Changing a nanobody against a Paramecium ubiquitin-like protein

The target is a ubiquitin-like domain-containing protein from Paramecium, possibly just one domain of it. The site considered here spans several strands and their neighbouring loops.

Target sequence: MNQRFKCCTNESIQDRFTIIVENHENDRDYIEVTLNEKIFDVKKRIFNQQINPAKSQLYFKRTKLQNDQTIKDCQLKQDSMVYIIYGDNISE

The binder is a 112-residue nanobody, which starts as: EVQLVESGGGLVQAGGSLRLSCVASGIDISGDLLAWYRQPPGNERDWVATIDDDLPLYADSVKGRFTVSRDNAKNTLYLQMNSLEPEDTATYYCWDVYEQIWGQGTLVTVSS

Backbone model:
């Protein structure tokens, strides 16, 4: 139980939620995110940190998500379905 | 009625080439994330390749030998398979990630 006590309580409830990340093999991961978090930092946590963020791409509603966008910029919400593609040849 | 229909499979000698096609009807695949999978006889379905407009991605076992492409005007996904090996023997399926639909599959048999 997180007991950290708050100075900014009014907005914290809307800032934290879960997105669903599905890969090309239909495996799903459930990732807790915050609105101001960058896409690159979210990638670091997907599939128990087994994904190289520099060699992966996230998609939401047919739009590629850019590493420097925030969760808010991407308009992601609770239970948004996000697709991930990753592999050694992505950087090529 | 939404359908994906694969074709182009057949019997080929090792070292040979085939080009598979997947024609979509009832949907427009432009902008979709599309994939090829294969199911070897008696085994689970394995990912082969994925393409969006900007980036193809391949399984390690097919890199350098297979090329995925699309022709949006023909609503068709392609898989060019070169330097075929007996291990490539499988039924090949196309899949549209966003529509969550599979084709019926086309059988590729590679003999030594």
């Amino acid at each position: 139980m997180n007991q950290r006590f708050k100075c900014c309580t009014n907005e914290s409830i809307q800032d934290r939620f879960t997105i669903i990340v599905e890969n090309h093999e239909n495996d799903r991961d459930y990732i807790e995110v915050t609105l101001n978090e960058k896409i690159f930092d979210v990638k670091k946590r997907i599939f128990n940190q087994q994904i190289n963020p520099a060699k992966s791409q996230l998609y939401f509603k047919r739009t590629k998500l850019q590493n420097d966008q925030t969760i808010k910029d991407c308009q992601l919400k609770q239970d948004s379905m996000v697709y991930i593609i990753y592999g050694d040849n992505i950087s090529e | 009625e939404v359908q994906l229909v694969e074709s182009g499979g057949g019997l080929v000698q090792a070292g040979g080439s085939l080009r598979l096609s997947c024609v979509a009807s009832g949907i427009d695949i432009s902008g979709d994330l599309l994939a090829w999978y294969r199911q070897p006889p008696g085994n689970e379905r394995d990912w082969v390749a994925t393409i969006d407009d900007d980036l193809p991605l391949y399984a390690d076992s097919v890199k350098g030998r297979f090329t995925v492409s699309r022709d949006n005007a023909k609503n068709t996904l392609y898989l060019q398979m070169n330097s075929l090996e007996p291990e490539d023997t499988a039924t090949y399926y196309c899949w549209d990630v966003y529509e969550q639909i599979w084709g019926q599959g086309t059988l590729v048999t590679v003999s030594s």

Numbering runs sequentially along each chain, without an antibody scheme, and CDR1, CDR2 and CDR3 are the binder's variable loops. All structures are computed models, and every outcome is a prediction drawn from them, with nothing measured. Each round changes the best binder so far, called the parent, and compares the variant with it.

1. G to F at position 31, D to N at position 32 and D to N at position 54: the predicted call is no real difference. These add an aromatic ring to CDR1 and remove a negative charge from both CDR1 and CDR2. Neither the starting design nor the variant docks convincingly, so there are no contacts to compare. The starting design remains the parent.

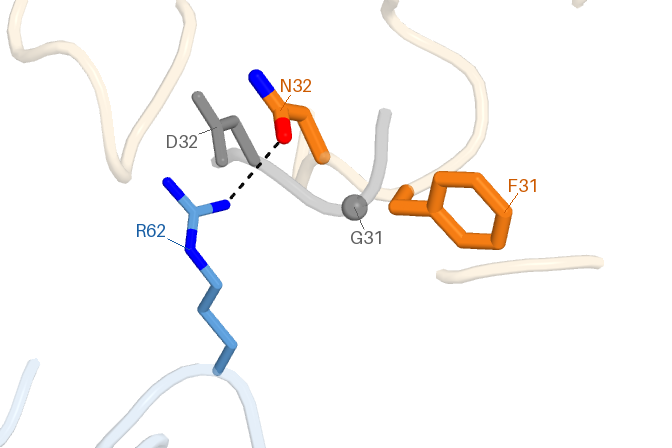
G to F at position 31 and D to N at position 32 near target R62, with old side chains gray, new ones orange and target residues blue. Only one of the repeated predictions is pictured each time, with dashes for its possible hydrogen bonds; the text goes by what most predictions agree on, which may be fewer bonds.

2. Modeling suggests that, with Y to R at position 58, the binder keeps about the same affinity. Trading this CDR2 ring for a positive charge leaves the binder's placement uncertain, and the change is dropped.

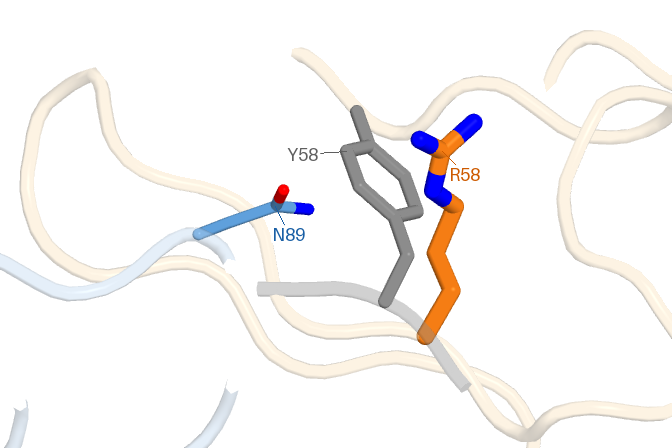
Y to R at position 58, with target N89.

3. The variant with D to Y at position 52, P to A at position 56 and L to F at position 57 is predicted to be affinity-preserving. CDR2 gains aromatic bulk and loses a rigid proline, but no reliable binding mode emerges. The parent stays.

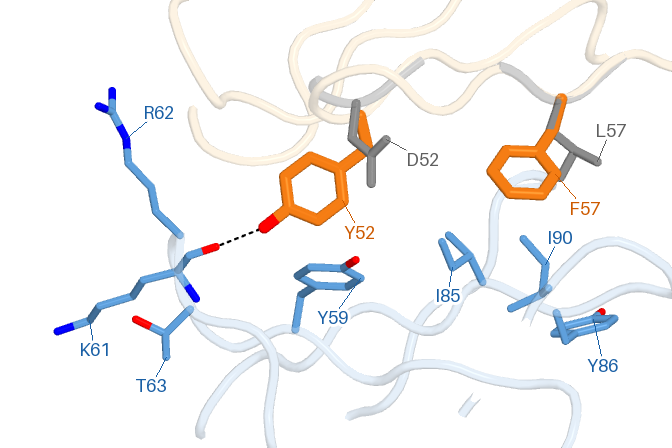
D to Y at position 52 and L to F at position 57 near target Y59, I85 and Y86, with the old binder overlaid on the new pose.

4. My expectation from the models is that L to R at position 57 weakens binding. A hydrophobic CDR2 side chain becomes charged and would be costlier to bury, though without a dependable pose that explanation is conjecture. Leucine stays.

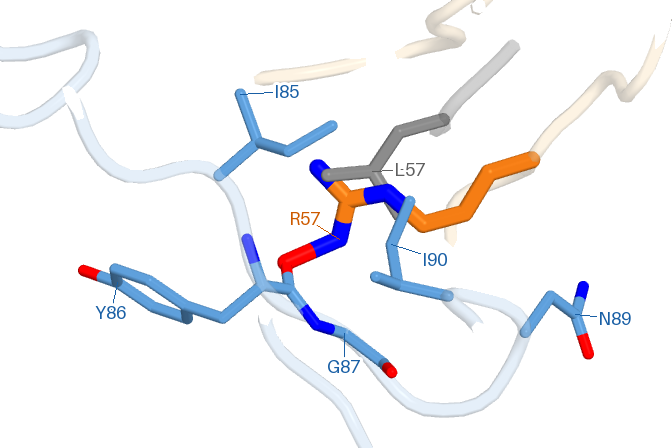
L to R at position 57, with target I85, Y86, G87, N89 and I90.

5. D to Y at position 32, modeled against the target, gives essentially no change in affinity. A ring in place of the CDR1 acid still leaves the docking unresolved, and it is not kept.

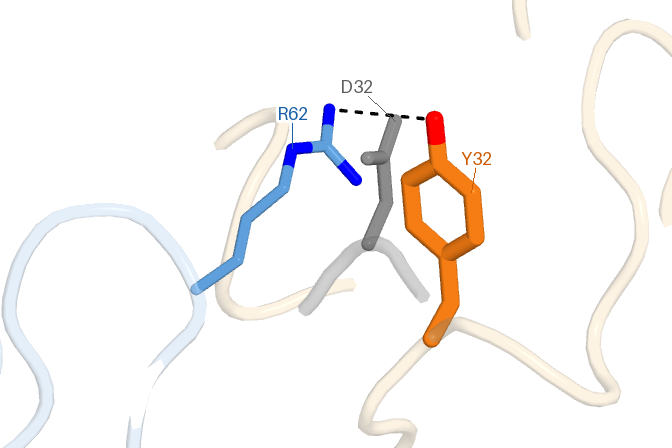
D to Y at position 32, with target R62.

6. The mutant with L to F at position 33 is expected to bind less avidly than the parent. This CDR1 side chain stays hydrophobic but becomes larger and flatter. No trustworthy contacts explain the loss, and leucine is retained.

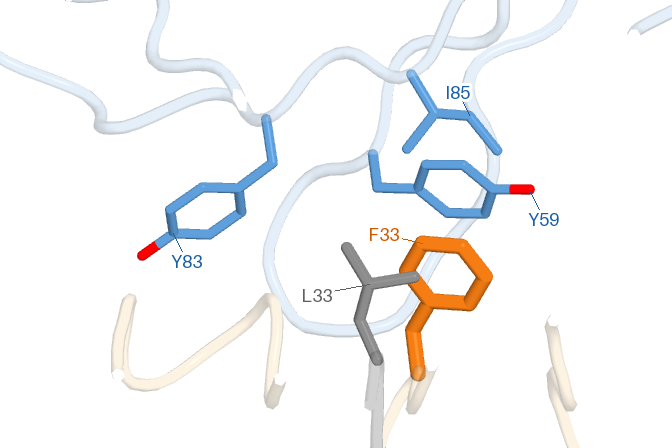
L to F at position 33, with target Y59, Y83 and I85.

7. D to E at position 32, T to V at position 50 and P to K at position 56: the predicted call is better. The binder now has a credible placement. In CDR1, E32 forms a salt bridge with target R62, perhaps helped by glutamate's longer reach. In CDR2, V50 rests against target I85, a hydrophobic pairing, while the backbone of K56 hydrogen bonds to that of target S91. Removing proline frees a backbone NH and relaxes the chain's geometry, which may help. No single change can take the credit, and all three enter the new parent.

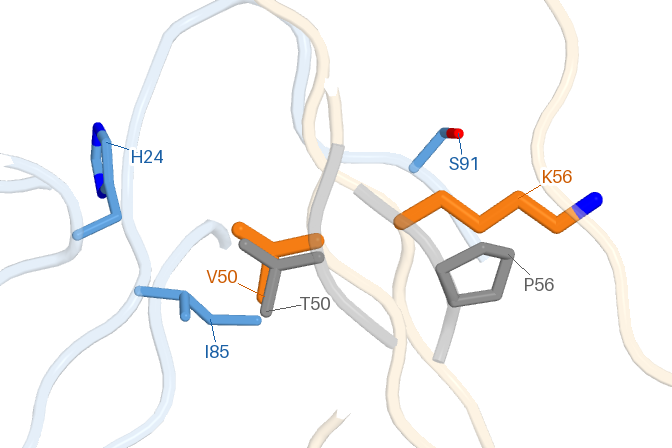
T to V at position 50 and P to K at position 56, with target H24, I85 and S91.

8. Modeling suggests that K to E at position 56 costs the binder affinity. The parent's backbone bond to target S91 gives way to an uncertain pose. Glutamate could make the same bond, so the reversed charge is a likely cause, perhaps through repulsion from target E92. Lysine stays.

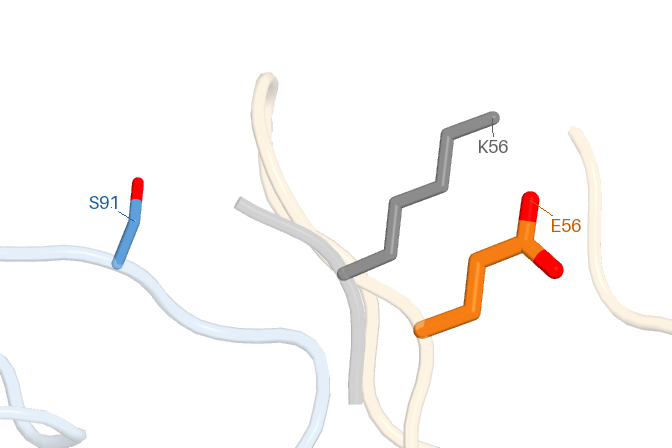
K to E at position 56, with target S91.

9. The variant with E to W at position 32 is predicted to be affinity-lowering. Tryptophan lies against target R62 but cannot form glutamate's salt bridge. Binder L57 gains contact with target I85, and binder Y98 with target K61, yet the charge pair seems to be worth more than this extra packing. The parent keeps E32.

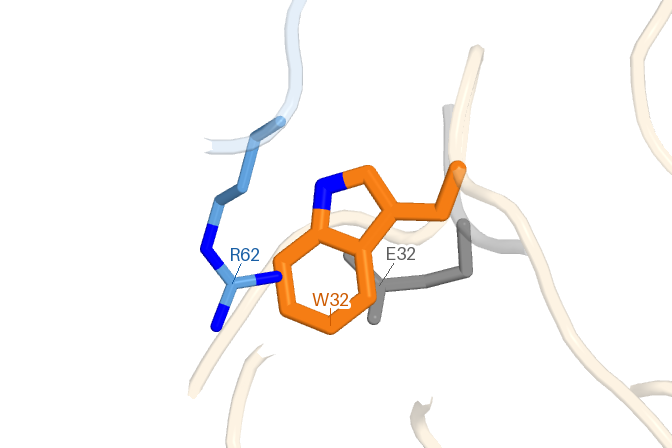
E to W at position 32, with target R62.

10. I expect from the models that D to Y at position 52, L to W at position 55 and Y to N at position 58 together weaken binding. In the parent's CDR2, D52 touches and hydrogen bonds to target Y59 and forms a salt bridge with target K64. Binder L55 nestles against target I85 and I90, and binder Y58 has a backbone hydrogen bond with target N89. The variant cannot be placed reliably and is discarded, with the blame unassigned.

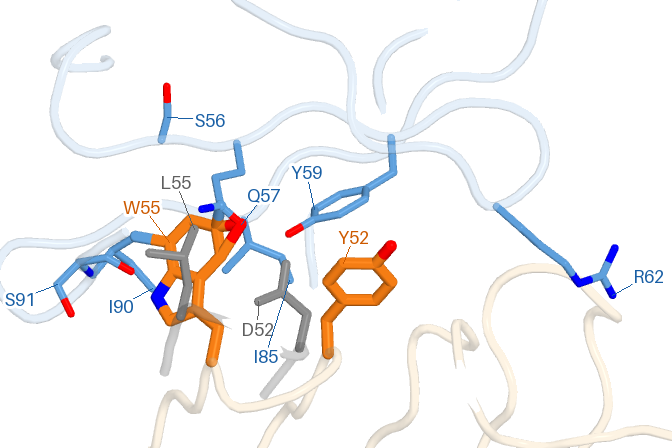
D to Y at position 52 and L to W at position 55, with target Y59, I85 and I90.

11. D to R at position 54, modeled against the target, gives a gain in affinity. The CDR2 aspartate pairs with target K64, whereas arginine lies along target E92, forms a salt bridge with it and hydrogen bonds to the backbone of target A54. Target K64 also loses binder D52 as a partner but acquires binder D53. Binder V50 adds contact with target H24, and binder L55 with target S56. The loop now complements both an acid and a base, which plausibly explains the gain. This variant becomes the parent.

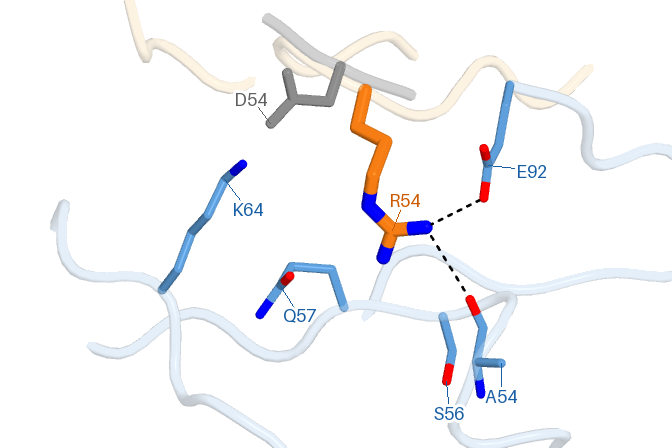
D to R at position 54, with target A54, K64 and E92.

12. The mutant with V to D at position 97 is expected to bind less tightly than the parent. Either residue at this CDR3 position touches target Y83. Binder W95 now meets that ring too, but binder L57 leaves target I85 and binder Y58 loses its backbone-to-backbone bond with target N89. A carboxylate may be costly to shield from water beside an aromatic ring. The change is dropped.

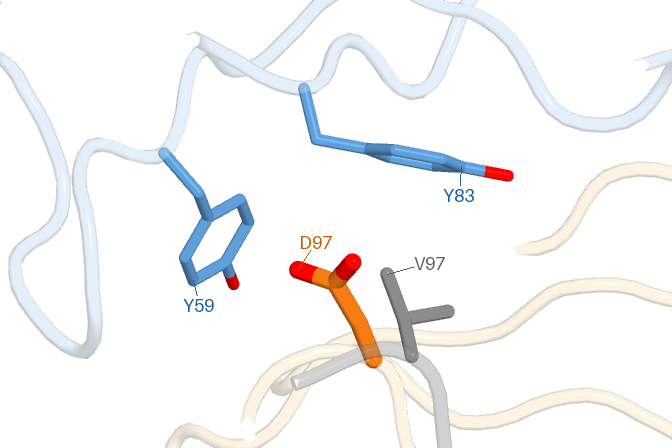
V to D at position 97, with target Y59 and Y83.

13. D to Y at position 52, this time alone: the predicted call is far worse. Tyrosine contacts target Y59 and I85 but gives up aspartate's hydrogen bond to Y59, and the binder shifts. Binder V50 separates from target I85, binder D53 from target K64, and binder R54 from the backbone of target A54. The ring probably needs more room than this spot offers, so D52 stays.

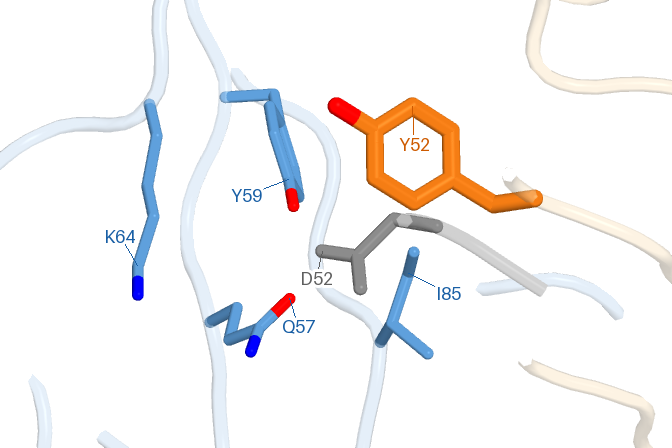
D to Y at position 52, with target Q57, Y59, K64 and I85.

14. Modeling suggests that, with R to D at position 54, K to I at position 56 and V to L at position 97, affinity falls sharply. Binder D54 and I56 only graze target K64 and I90, respectively, replacing the bonds to target A54, E92 and S91. Binder L97 reaches target Y59 as well as Y83. Elsewhere, binder Y37 loses its bond to the target H24 backbone, binder D52 its packing against target Y59, and binder D53 its salt bridge with target K64. Undoing round 11 probably contributes, but the effects cannot be separated. None is kept.

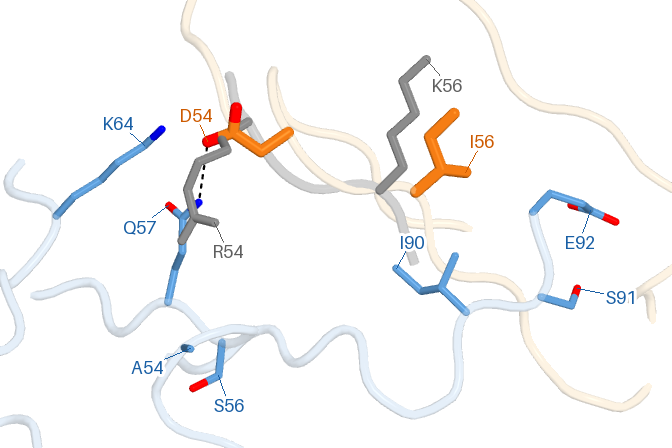
R to D at position 54 and K to I at position 56, with target K64, I90, S91 and E92.

15. K to E at position 56, now on the parent carrying R54, is predicted to be strongly affinity-lowering. Again a complex with a backbone bond to target S91 gives way to an ill-defined one. The repeat supports the inference that an acid is unwelcome near the target's acidic chain end. The parent keeps K56.

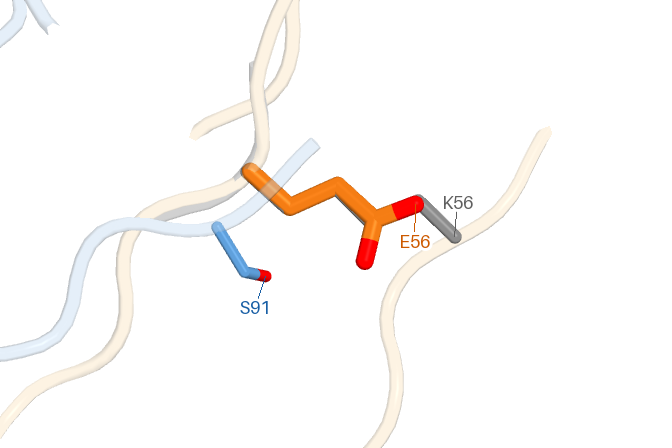
K to E at position 56 near target S91, with the variant overlaid on the parent's pose.

16. My expectation from the models is that V to Q at position 97 strengthens binding. Contact with target Y83 persists and binder W95 joins in, while binder L57 leaves target I85 and binder Y58 loses its backbone-to-backbone bond with target N89. Round 12 shows the same exchanges with the opposite outcome, so the contacts alone do not explain this. A longer, uncharged polar side chain may suit the spot better. Q97 enters the parent.

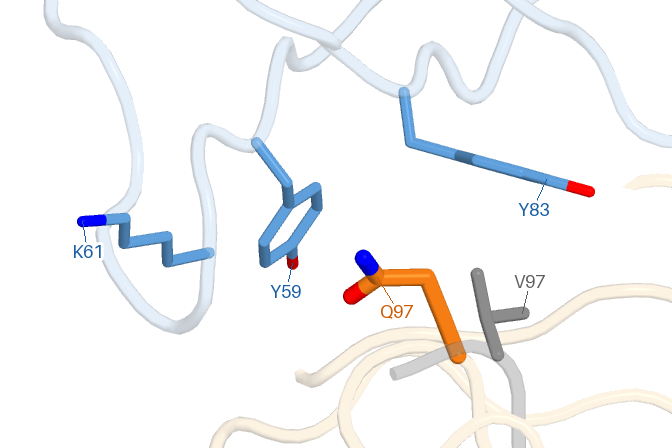
V to Q at position 97, with target Y59, K61 and Y83.

17. L to R at position 33, modeled against the target, gives a large loss in affinity. Leucine sits on a hydrophobic patch formed by target Y59, Y83 and I85, and with arginine no clear docking remains. Together with round 6, this suggests that the patch accepts extra bulk poorly, charged or not. L33 stays.

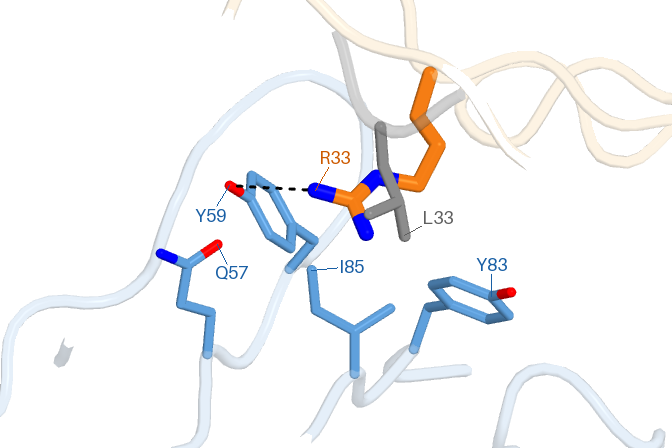
L to R at position 33, with target Q57, Y59, Y83 and I85.

18. The mutant with Q to I at position 97 is expected to bind far less avidly than the parent. Isoleucine still touches target Y83 and restores the binder L57 and Y58 contacts lost in round 16, but binder W95 leaves target Y83 and binder V50 leaves target H24. Like valine, isoleucine branches close to the backbone, which may hinder the arrangement glutamine allows. Q97 stays.

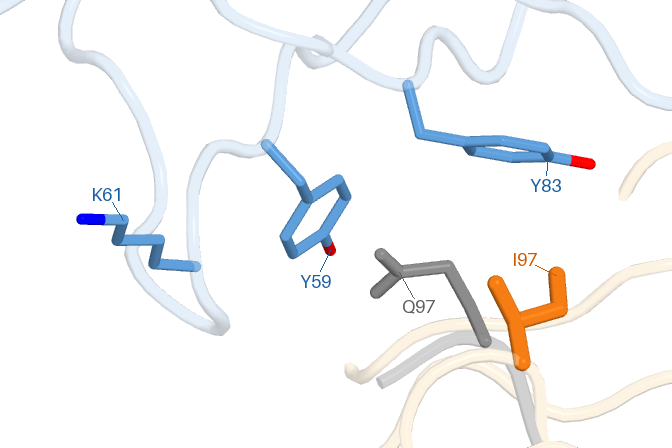
Q to I at position 97, with target Y59, K61 and Y83.

19. L to F at position 57: the predicted call is far worse. Leucine fits among target H24, Y86, G87, N89 and I90, whereas phenylalanine loses N89 and I90. Binder R54 also loses its packing and salt bridge with target E92. The rigid ring probably disturbs the fit along the target's tail, and the change is dropped.

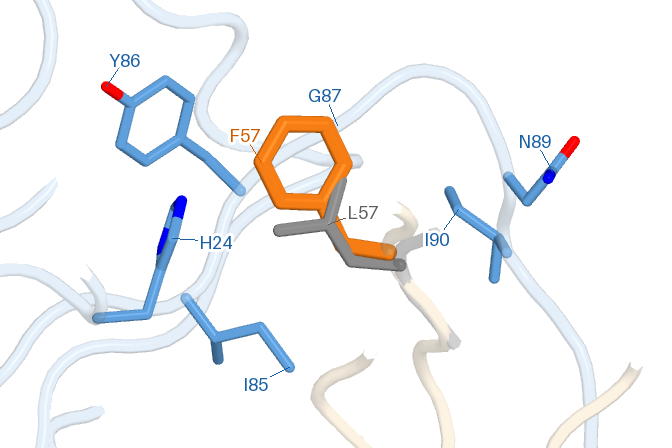
L to F at position 57, with target H24, Y86, G87, N89 and I90.

The best design is the one from round 16, which has a confidently modeled interface and is predicted to bind far better than the start. It carries D to E at position 32, T to V at position 50, D to R at position 54, P to K at position 56 and V to Q at position 97.

Final sequence: EVQLVESGGGLVQAGGSLRLSCVASGIDISGELLAWYRQPPGNERDWVAVIDDRLKLYADSVKGRFTVSRDNAKNTLYLQMNSLEPEDTATYYCWDQYEQIWGQGTLVTVSS

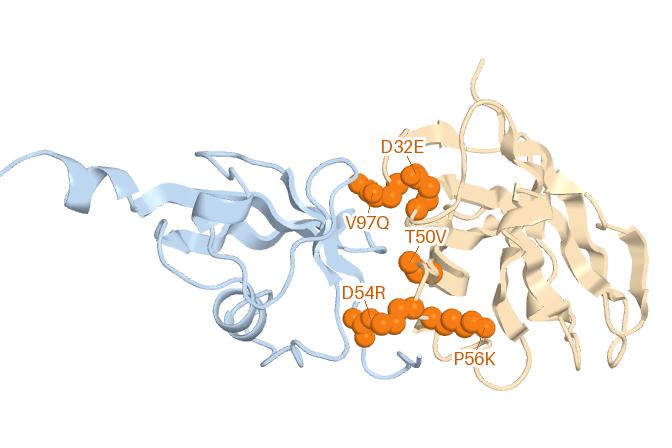
The final complex, with the target pale blue, the binder pale orange and side chains that differ from the start as orange spheres.

For this target, the predictions favor modest aliphatic side chains at the centre of the interface. Binder L33 covers target Y59, Y83 and I85, binder V50 and L55 also meet target I85, and binder L57 fits between target H24 and the tail. Binder position 52 appears to suit a small hydrogen-bonding residue facing target Y59, and position 97 favors neutral glutamine, which shares target Y83 with binder W95.

Around that centre, the predictions favor matched charges: binder E32 and E99 with target R62, binder D53 with target K64, and binder R54 with target E92. Lysine is preferred at binder position 56, whose backbone pairs with target S91. The framework also contributes, although it is untested here, with Y37 and W47 at target H24, and D60 and K63 at target N89.

The predictions disfavor aromatic replacements at binder positions 33, 52 and 57, arginine at 33 or 57, tryptophan in place of E32, an acid at 56 or 97, and isoleucine at 97. Extra packing appears to be a poor trade when it displaces a salt bridge or disturbs neighbouring contacts.